# Nanobody design against a PC4-like domain

A glutamine on one strand of the target sits at the center of this site, ringed by polar nanobody side chains. The target is a Lachnospiraceae protein containing a transcriptional coactivator p15 (PC4) C-terminal domain. Every structure and outcome here is a model's prediction, not a laboratory measurement.

Target: MPDLKYNIIQTLAVLPAVGKWHKELNLIEWGDRKAKYDIRGWNKDRSEMTKGITLSKEEMEYLKESIGGIEI

Starting nanobody: QVQLVESGGGLVQAGGSLRLSCTASGYTFSEGSNAWYRQAPGKERELVAAINLYDNTYYADSVKGRFTISRDNTKNTVSLQMDSLKPEDTAVYYCNANYFDEATPELYRFWGQGTQVTVSS

Backbone model:
Amino acid sequence: MPDLKYNIIQTLAVLPAVGKWHKELNLIEWGDRKAKYDIRGWNKDRSEMTKGITLSKEEMEYLKESIGGIEI
Amino acid sequence: QVQLVESGGGLVQAGGSLRLSCTASGYTFSEGSNAWYRQAPGKERELVAAINLYDNTYYADSVKGRFTISRDNTKNTVSLQMDSLKPEDTAVYYCNANYFDEATPELYRFWGQGTQVTVSS
């Protein structure tokens, strides 16, 4: 993706690394857009990112409630 | 030991203002992101405002235009100016600091004990 600016407002969860990547849940602004929740992989110094998923506040609230009861 | 201590809460009439302040010991706010959360009785804690280490800010829709988060790195404080207060702003307000150690990587989340804000009609 060329030159998309982003600002990580808060990091909310960090998952254990697998190889050079670790996944993060962030509240993030992409360009000038309103901040959304985002799950994706980042390398150690956050200079590279994987493809990921961006969630609205409403989607994140629904996901949070839904995952509280799952068995793993 | 990291400690975050909130101050500035209290009782105020609707339309009034309060300024919350948070001080830290054992942690430097400029090293991570900071936020104010609130929790009304019977509800989950919700994010109100945040500021990252580059001073980029975020506000929940319910407070946008009324609340202002700021950080004073010389005093190691984070503040929330709350204007045009409404009864629905009544909650315990919590100071939060999140520090991400890129080397490990590990996330550390620190919380204050909370300060009560009560807005009467």

Numbering is sequential along each chain, without an antibody scheme. Residues belong to the nanobody unless marked as the target's.

The glutamine, target Q10, hydrogen-bonds with S33 in CDR1, Y37 in the framework and N96 in CDR3. CDR2 lies over target N7–I9, while CDR3 covers target T11–V14 and reaches target H22. Framework E44 and D61 form salt bridges with target K64 and K34, respectively.

Each variant is built on and compared with the working design, the best so far.

## Variant 1

Q: What do E31L in CDR1 and P105V in CDR3 do?

A: Computed binding goes up, and both replacements enter the working design. Position 31 makes no lasting contact either way. P105 lay against target V14 and H22, whereas valine touches target H22 and K44. The A103 backbone gains a hydrogen bond to target K44, and F100 leaves target E24. Removing proline's constraint may let the loop settle better, though E31L could also contribute.

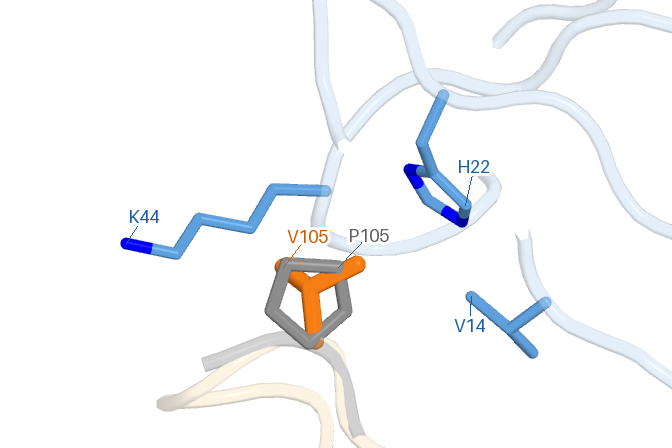
P105V near target V14, H22 and K44, with the old side chain gray, the new one orange and target residues blue. Only one of the repeated predictions is pictured each time, with dashes for its possible hydrogen bonds; a bond that most other predictions lack is treated as absent in the text.

## Variant 2

Q: How does CDR2 respond to N52V and Y58I?

A: The pair is predicted to be strongly deleterious, and no reliable complex emerges. N52 hydrogen-bonded to the backbone of target I8 and touched target I9, while Y58 covered target L27 and A35. Valine cannot make that side-chain bond and isoleucine lacks the ring's reach, so either loss might matter.

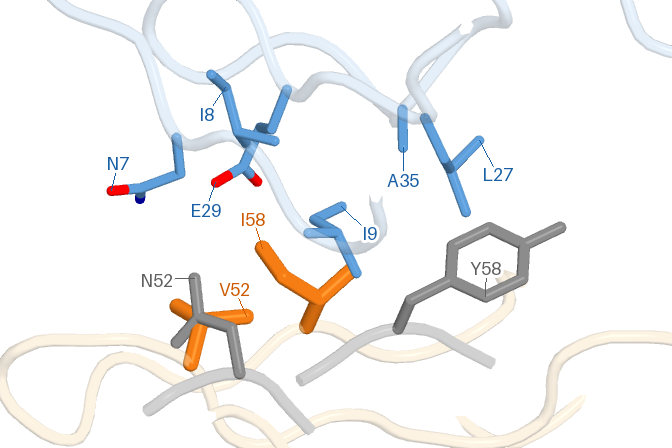
N52V and Y58I near target I8, I9, L27 and A35.

## Variant 3

Q: What follows from N52S and N56Q in CDR2, with L107M in CDR3?

A: Computed binding falls sharply, and the nanobody's placement becomes uncertain. Serine may be too short for N52's bond to target I8. The other replacements lengthen side chains that rested on target N7 (N56) and T11–V14 (L107). Their separate effects are unknown.

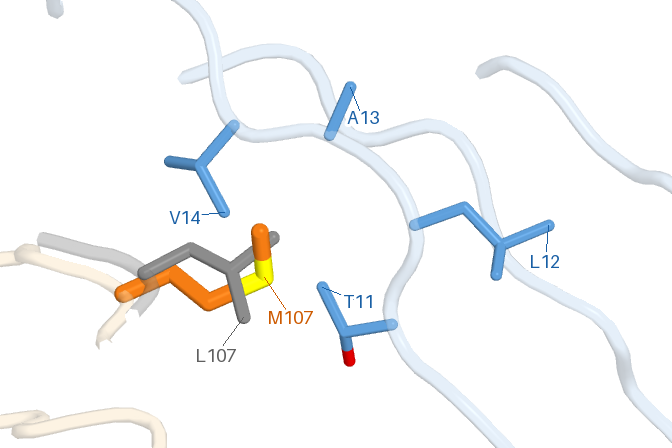
L107M beside target T11–V14.

## Variant 4

Q: What happens with S33A, N98F and F100Y?

A: This variant is far less likely to bind, by the model, which cannot place it reliably. The first two replacements remove polar groups that bonded to target Q10 and the target T11 backbone, a plausible cost. F100Y adds a hydroxyl to the ring that lay against target V14, H22 and R46, but cannot be judged separately.

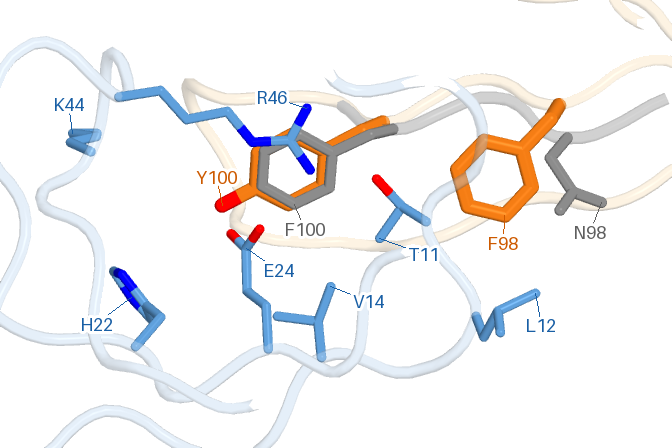
N98F and F100Y near target T11, V14, H22 and R46.

## Variant 5

Q: How do A103T and V105I affect CDR3?

A: They are predicted to be neutral and are not kept. Isoleucine preserves valine's contacts with target H22 and K44. Position 103 loses its backbone hydrogen bond and only grazes target K44, suggesting that this bond is dispensable.

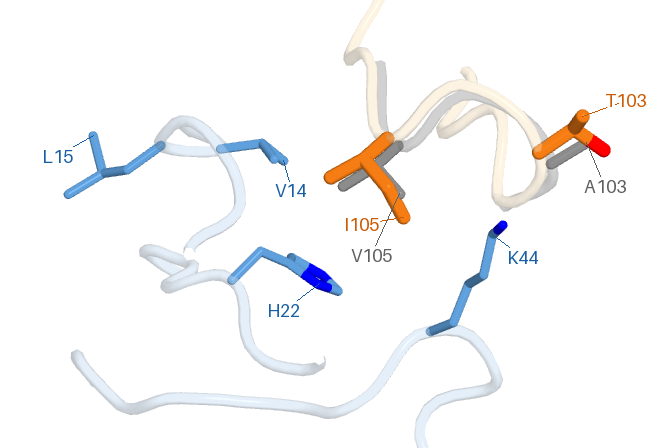
A103T and V105I near target H22 and K44.

## Variant 6

Q: What is the effect of N52I with L107F?

A: The modelled interaction gets much weaker. I52 touches target N7 and I9 but lacks the bond to the target I8 backbone, while F107 retains leucine's contacts. Around target Q10, Y37 and L47 gain packing, S33 loses it, and N96's hydrogen bond disappears. New nonpolar contacts apparently fail to compensate for lost polar ones.

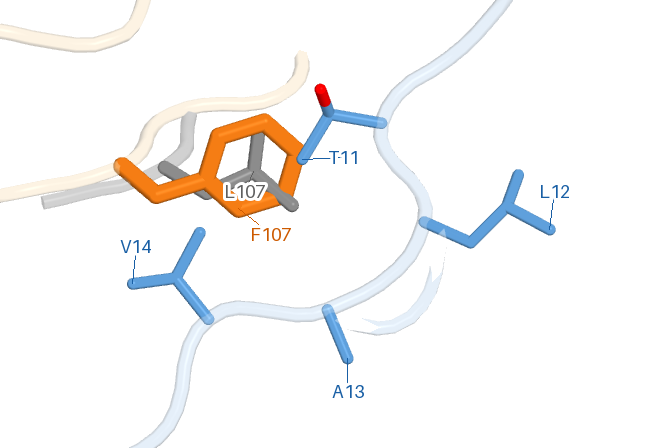
L107F beside target T11–V14.

## Variant 7

Q: Where do S33R, F100Y and R109L lead?

A: They are predicted to diminish binding greatly, leaving no dependable structure. Arginine is much bulkier than the serine that bonded to target Q10, so crowding is plausible. F100Y again alters the ring near target H22, and R109 had only brushed target L12. No individual cause is established.

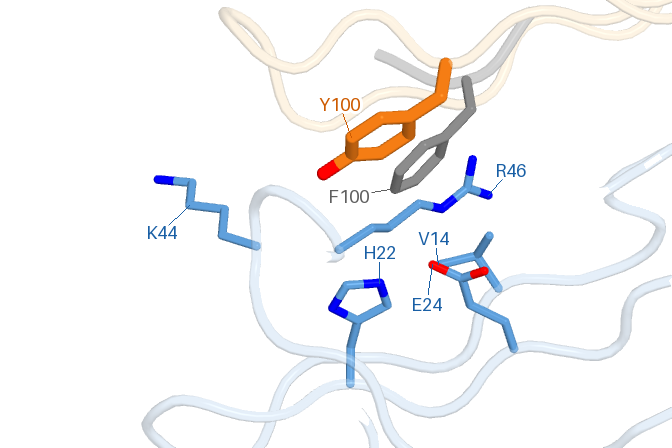
F100Y near target V14, H22 and R46, with the variant laid onto the earlier design's pose.

## Variant 8

Q: What comes of combining N56Y and L107I?

A: Computed binding goes down. Y56 still rests on target N7, and N98 gains contact with target Q10. I107 keeps target T11, L12 and V14 but loses A13. Branching nearer the backbone may suit this strand less well, although tyrosine could share the cost.

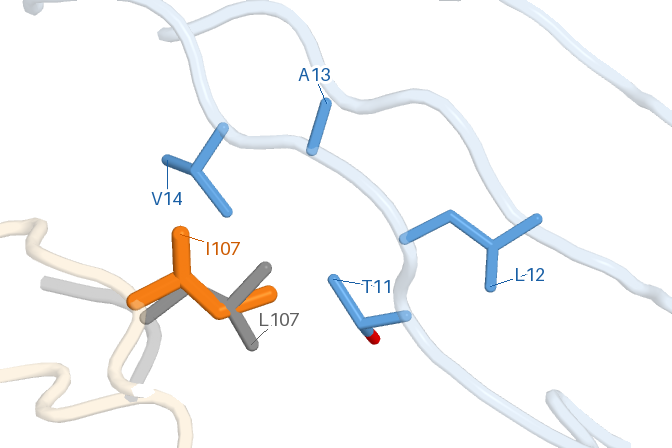
L107I beside target T11–V14.

## Variant 9

Q: How does the design fare with N56D and N98G?

A: The pair is predicted to be highly deleterious. D56 stays against target N7, but G98 has no side chain to bond with the target T11 backbone. S33 also loses its hold on target Q10, despite added packing from Y37 and Y58. N98 may help organize the polar center.

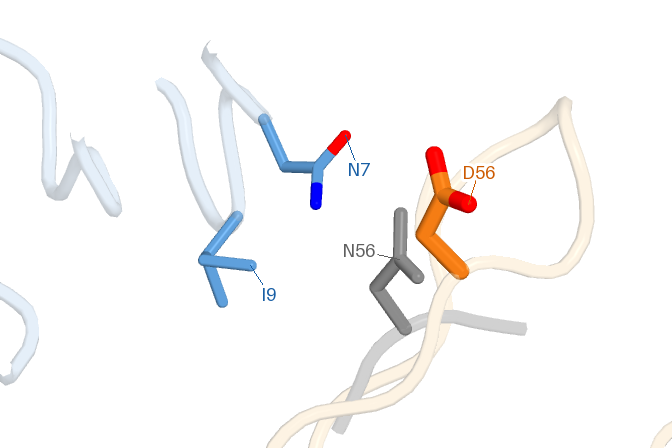
N56D near target N7 and I9.

## Variant 10

Q: What do N34I, Y58D and R109S produce together?

A: The modelled interaction weakens greatly. D58 gains a salt bridge with target K34 and keeps target A35, but loses target L27. Position 34 still only skims target Q10, and S109 leaves target L12. S33's hydrogen bond and V105's contact with target K44 also vanish. An exposed charge pair may be a poor substitute for aromatic packing.

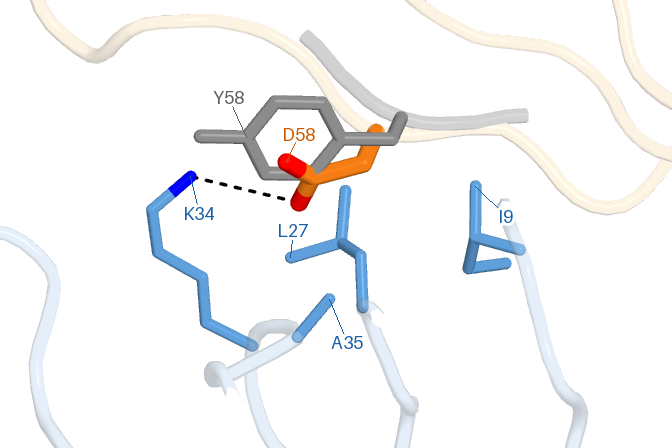
Y58D near target L27, K34 and A35.

## Variant 11

Q: What results from N52W, N98A and A103Q?

A: Computed binding drops steeply, with no trustworthy placement. The amides that bonded to the backbones of target I8 and T11 are both removed, and tryptophan adds considerable bulk. These seem likelier causes than A103Q, since variant 5 tolerates losing that position's bond to target K44.

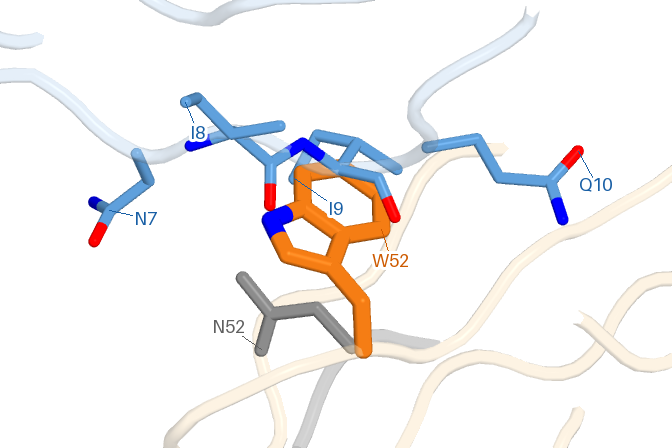
N52W near target N7–Q10, with the variant laid onto the earlier design's pose.

## Variant 12

Q: What does T57R in CDR2 do alongside L107M?

A: The combination is much less likely to bind, by the model. Position 57 remains at the fringe of target E29, forming no salt bridge, and methionine keeps leucine's contacts. N98 gains packing against target Q10, while S33 and A103 lose their hydrogen bonds. The replaced residues' own contacts do not explain the decline.

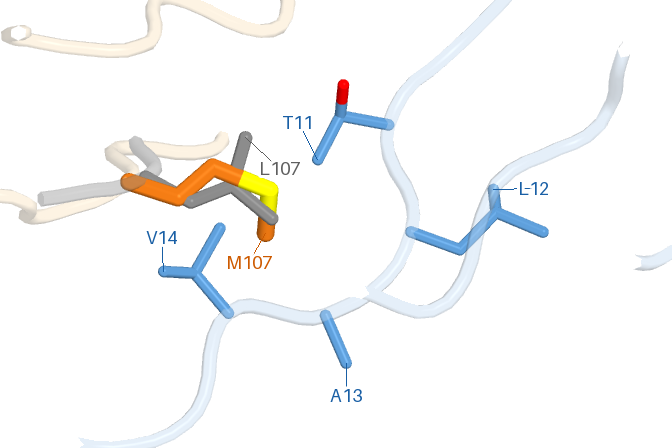
L107M beside target T11–V14.

## Variant 13

Q: How do N96K and R109V change the prediction?

A: They are predicted to diminish binding. K96 still hydrogen-bonds to target Q10, but S33 loses both its bond and its packing there. V109 gives up a faint contact with target L12. The longer, charged lysine may preserve its own bond while disturbing a neighbor's.

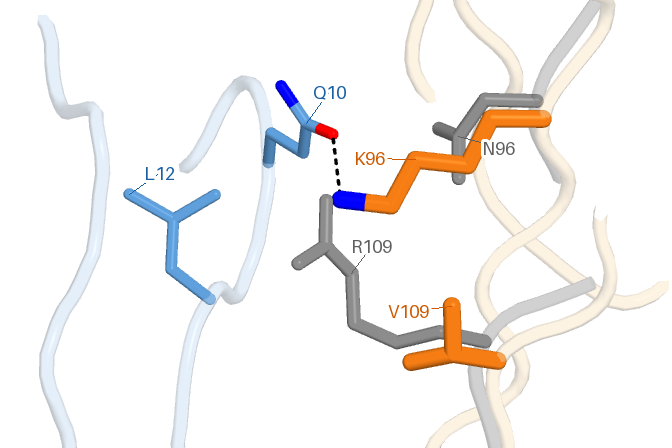
N96K and R109V near target Q10 and L12.

## Variant 14

Q: What happens when S33R accompanies A103S?

A: The modelled interaction becomes far weaker. R33 spreads across target I8–Q10, trading serine's bond to target Q10 for one to the target I8 backbone. It also brings positive charge close to target R46, so repulsion may outweigh the broader contact. S103 loses touch with target K44, which E102 now contacts.

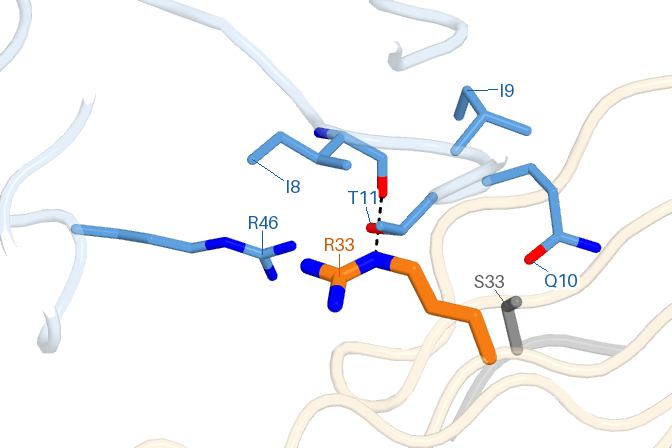
S33R near target I8, I9, Q10 and R46.

## Variant 15

Q: What is the effect of L53K in CDR2 with R109K in CDR3?

A: The pair is predicted to be beneficial and joins the working design. Position 53 has no persistent target contact before or after. Where arginine only brushed target L12, K109 hydrogen-bonds to its backbone, and N98 gains packing against target Q10. Lysine's compact amino group may fit this strand better, though L53K's share is unknown.

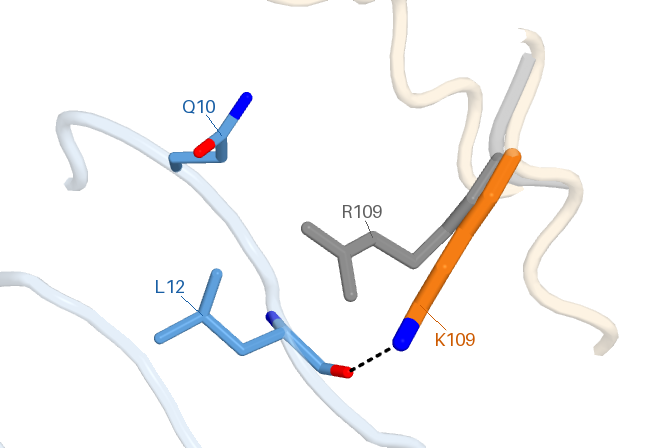
R109K near target Q10 and L12.

## Variant 16

Q: How does CDR3 respond to F100Y, E102P and E106K?

A: They are predicted to boost binding, and all carry forward. Y100 keeps the ring's contacts with target V14, H22 and R46, adding hydrogen bonds to target H22 and the target K44 backbone. Position 102 remains peripheral, position 106 makes no lasting contact, and V105 leaves target K44. The hydroxyl is the likeliest contributor, which suggests that its companion replacements account for the declines in variants 4 and 7.

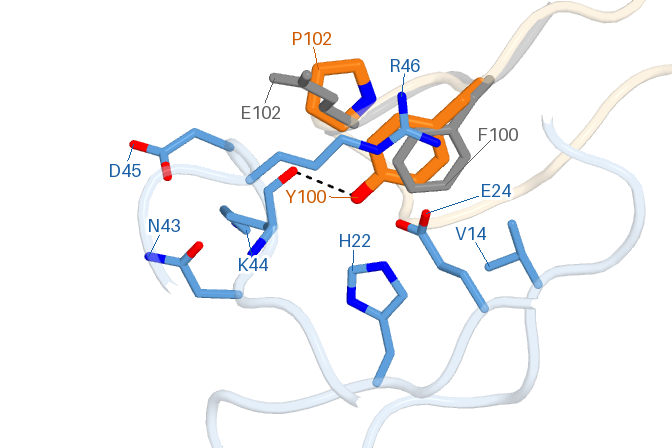
F100Y and E102P near target V14, H22, K44 and R46.

## Variant 17

Q: What follows from N52H, N96L and L107M?

A: Computed binding goes down sharply. Histidine preserves N52's contacts, but L96 cannot hydrogen-bond to target Q10, and M107 loses target A13. Y100 gains packing against target K44, while S33 and N98 lose theirs against target Q10. Disruption around that glutamine is a plausible cause.

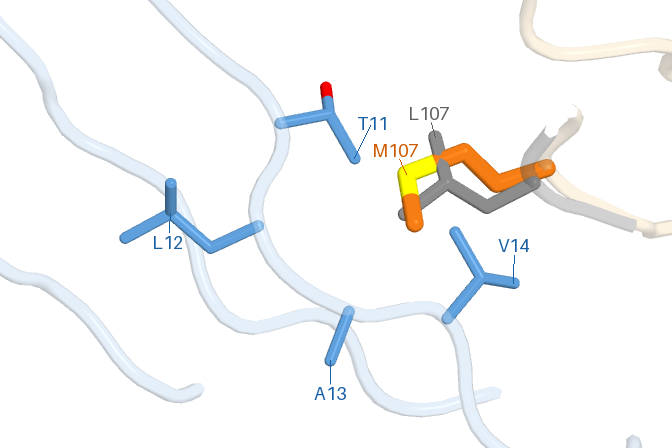
L107M beside target T11–V14.

## The final design

Variant 16 is the best overall, carrying E31L, L53K, F100Y, E102P, P105V, E106K and R109K. Its interface is modelled with confidence, and its predicted binding is much stronger than the starting nanobody's.

Final nanobody: QVQLVESGGGLVQAGGSLRLSCTASGYTFSLGSNAWYRQAPGKERELVAAINKYDNTYYADSVKGRFTISRDNTKNTVSLQMDSLKPEDTAVYYCNANYYDPATVKLYKFWGQGTQVTVSS

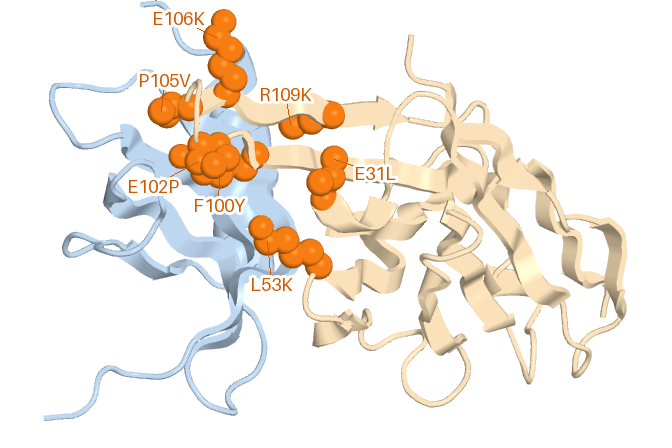
The whole final complex, with the target pale blue, the nanobody pale orange and side chains that differ from the start as orange spheres.

## What this target wants

Because replacements always come in groups, preferences at single positions are inferences.

The predictions favor a polar center around target Q10, with small S33, the hydroxyl of Y37 and the amide of N96. They also favor hydrogen bonds to the neighboring target backbone: N52 to I8, N98 to T11 and K109 to L12.

Around this center, the favored side chains are tyrosine at 58 over target I9, L27 and A35, leucine at 107 along target T11–V14, and tyrosine at 100, which both packs against and bonds to target H22. Valine or isoleucine appears to suit position 105. N56 against target N7 and the salt bridges from E44 and D61 remain in the final design, though those two acids are never varied.

The predictions argue against arginine at 33 near target R46, trading the ring at 58 for a charge, and reshaping L107. Above all, they favor keeping the polar side chains at 33, 52, 96 and 98: every variant that replaces one of them is predicted to bind more weakly, even when it gains contacts elsewhere.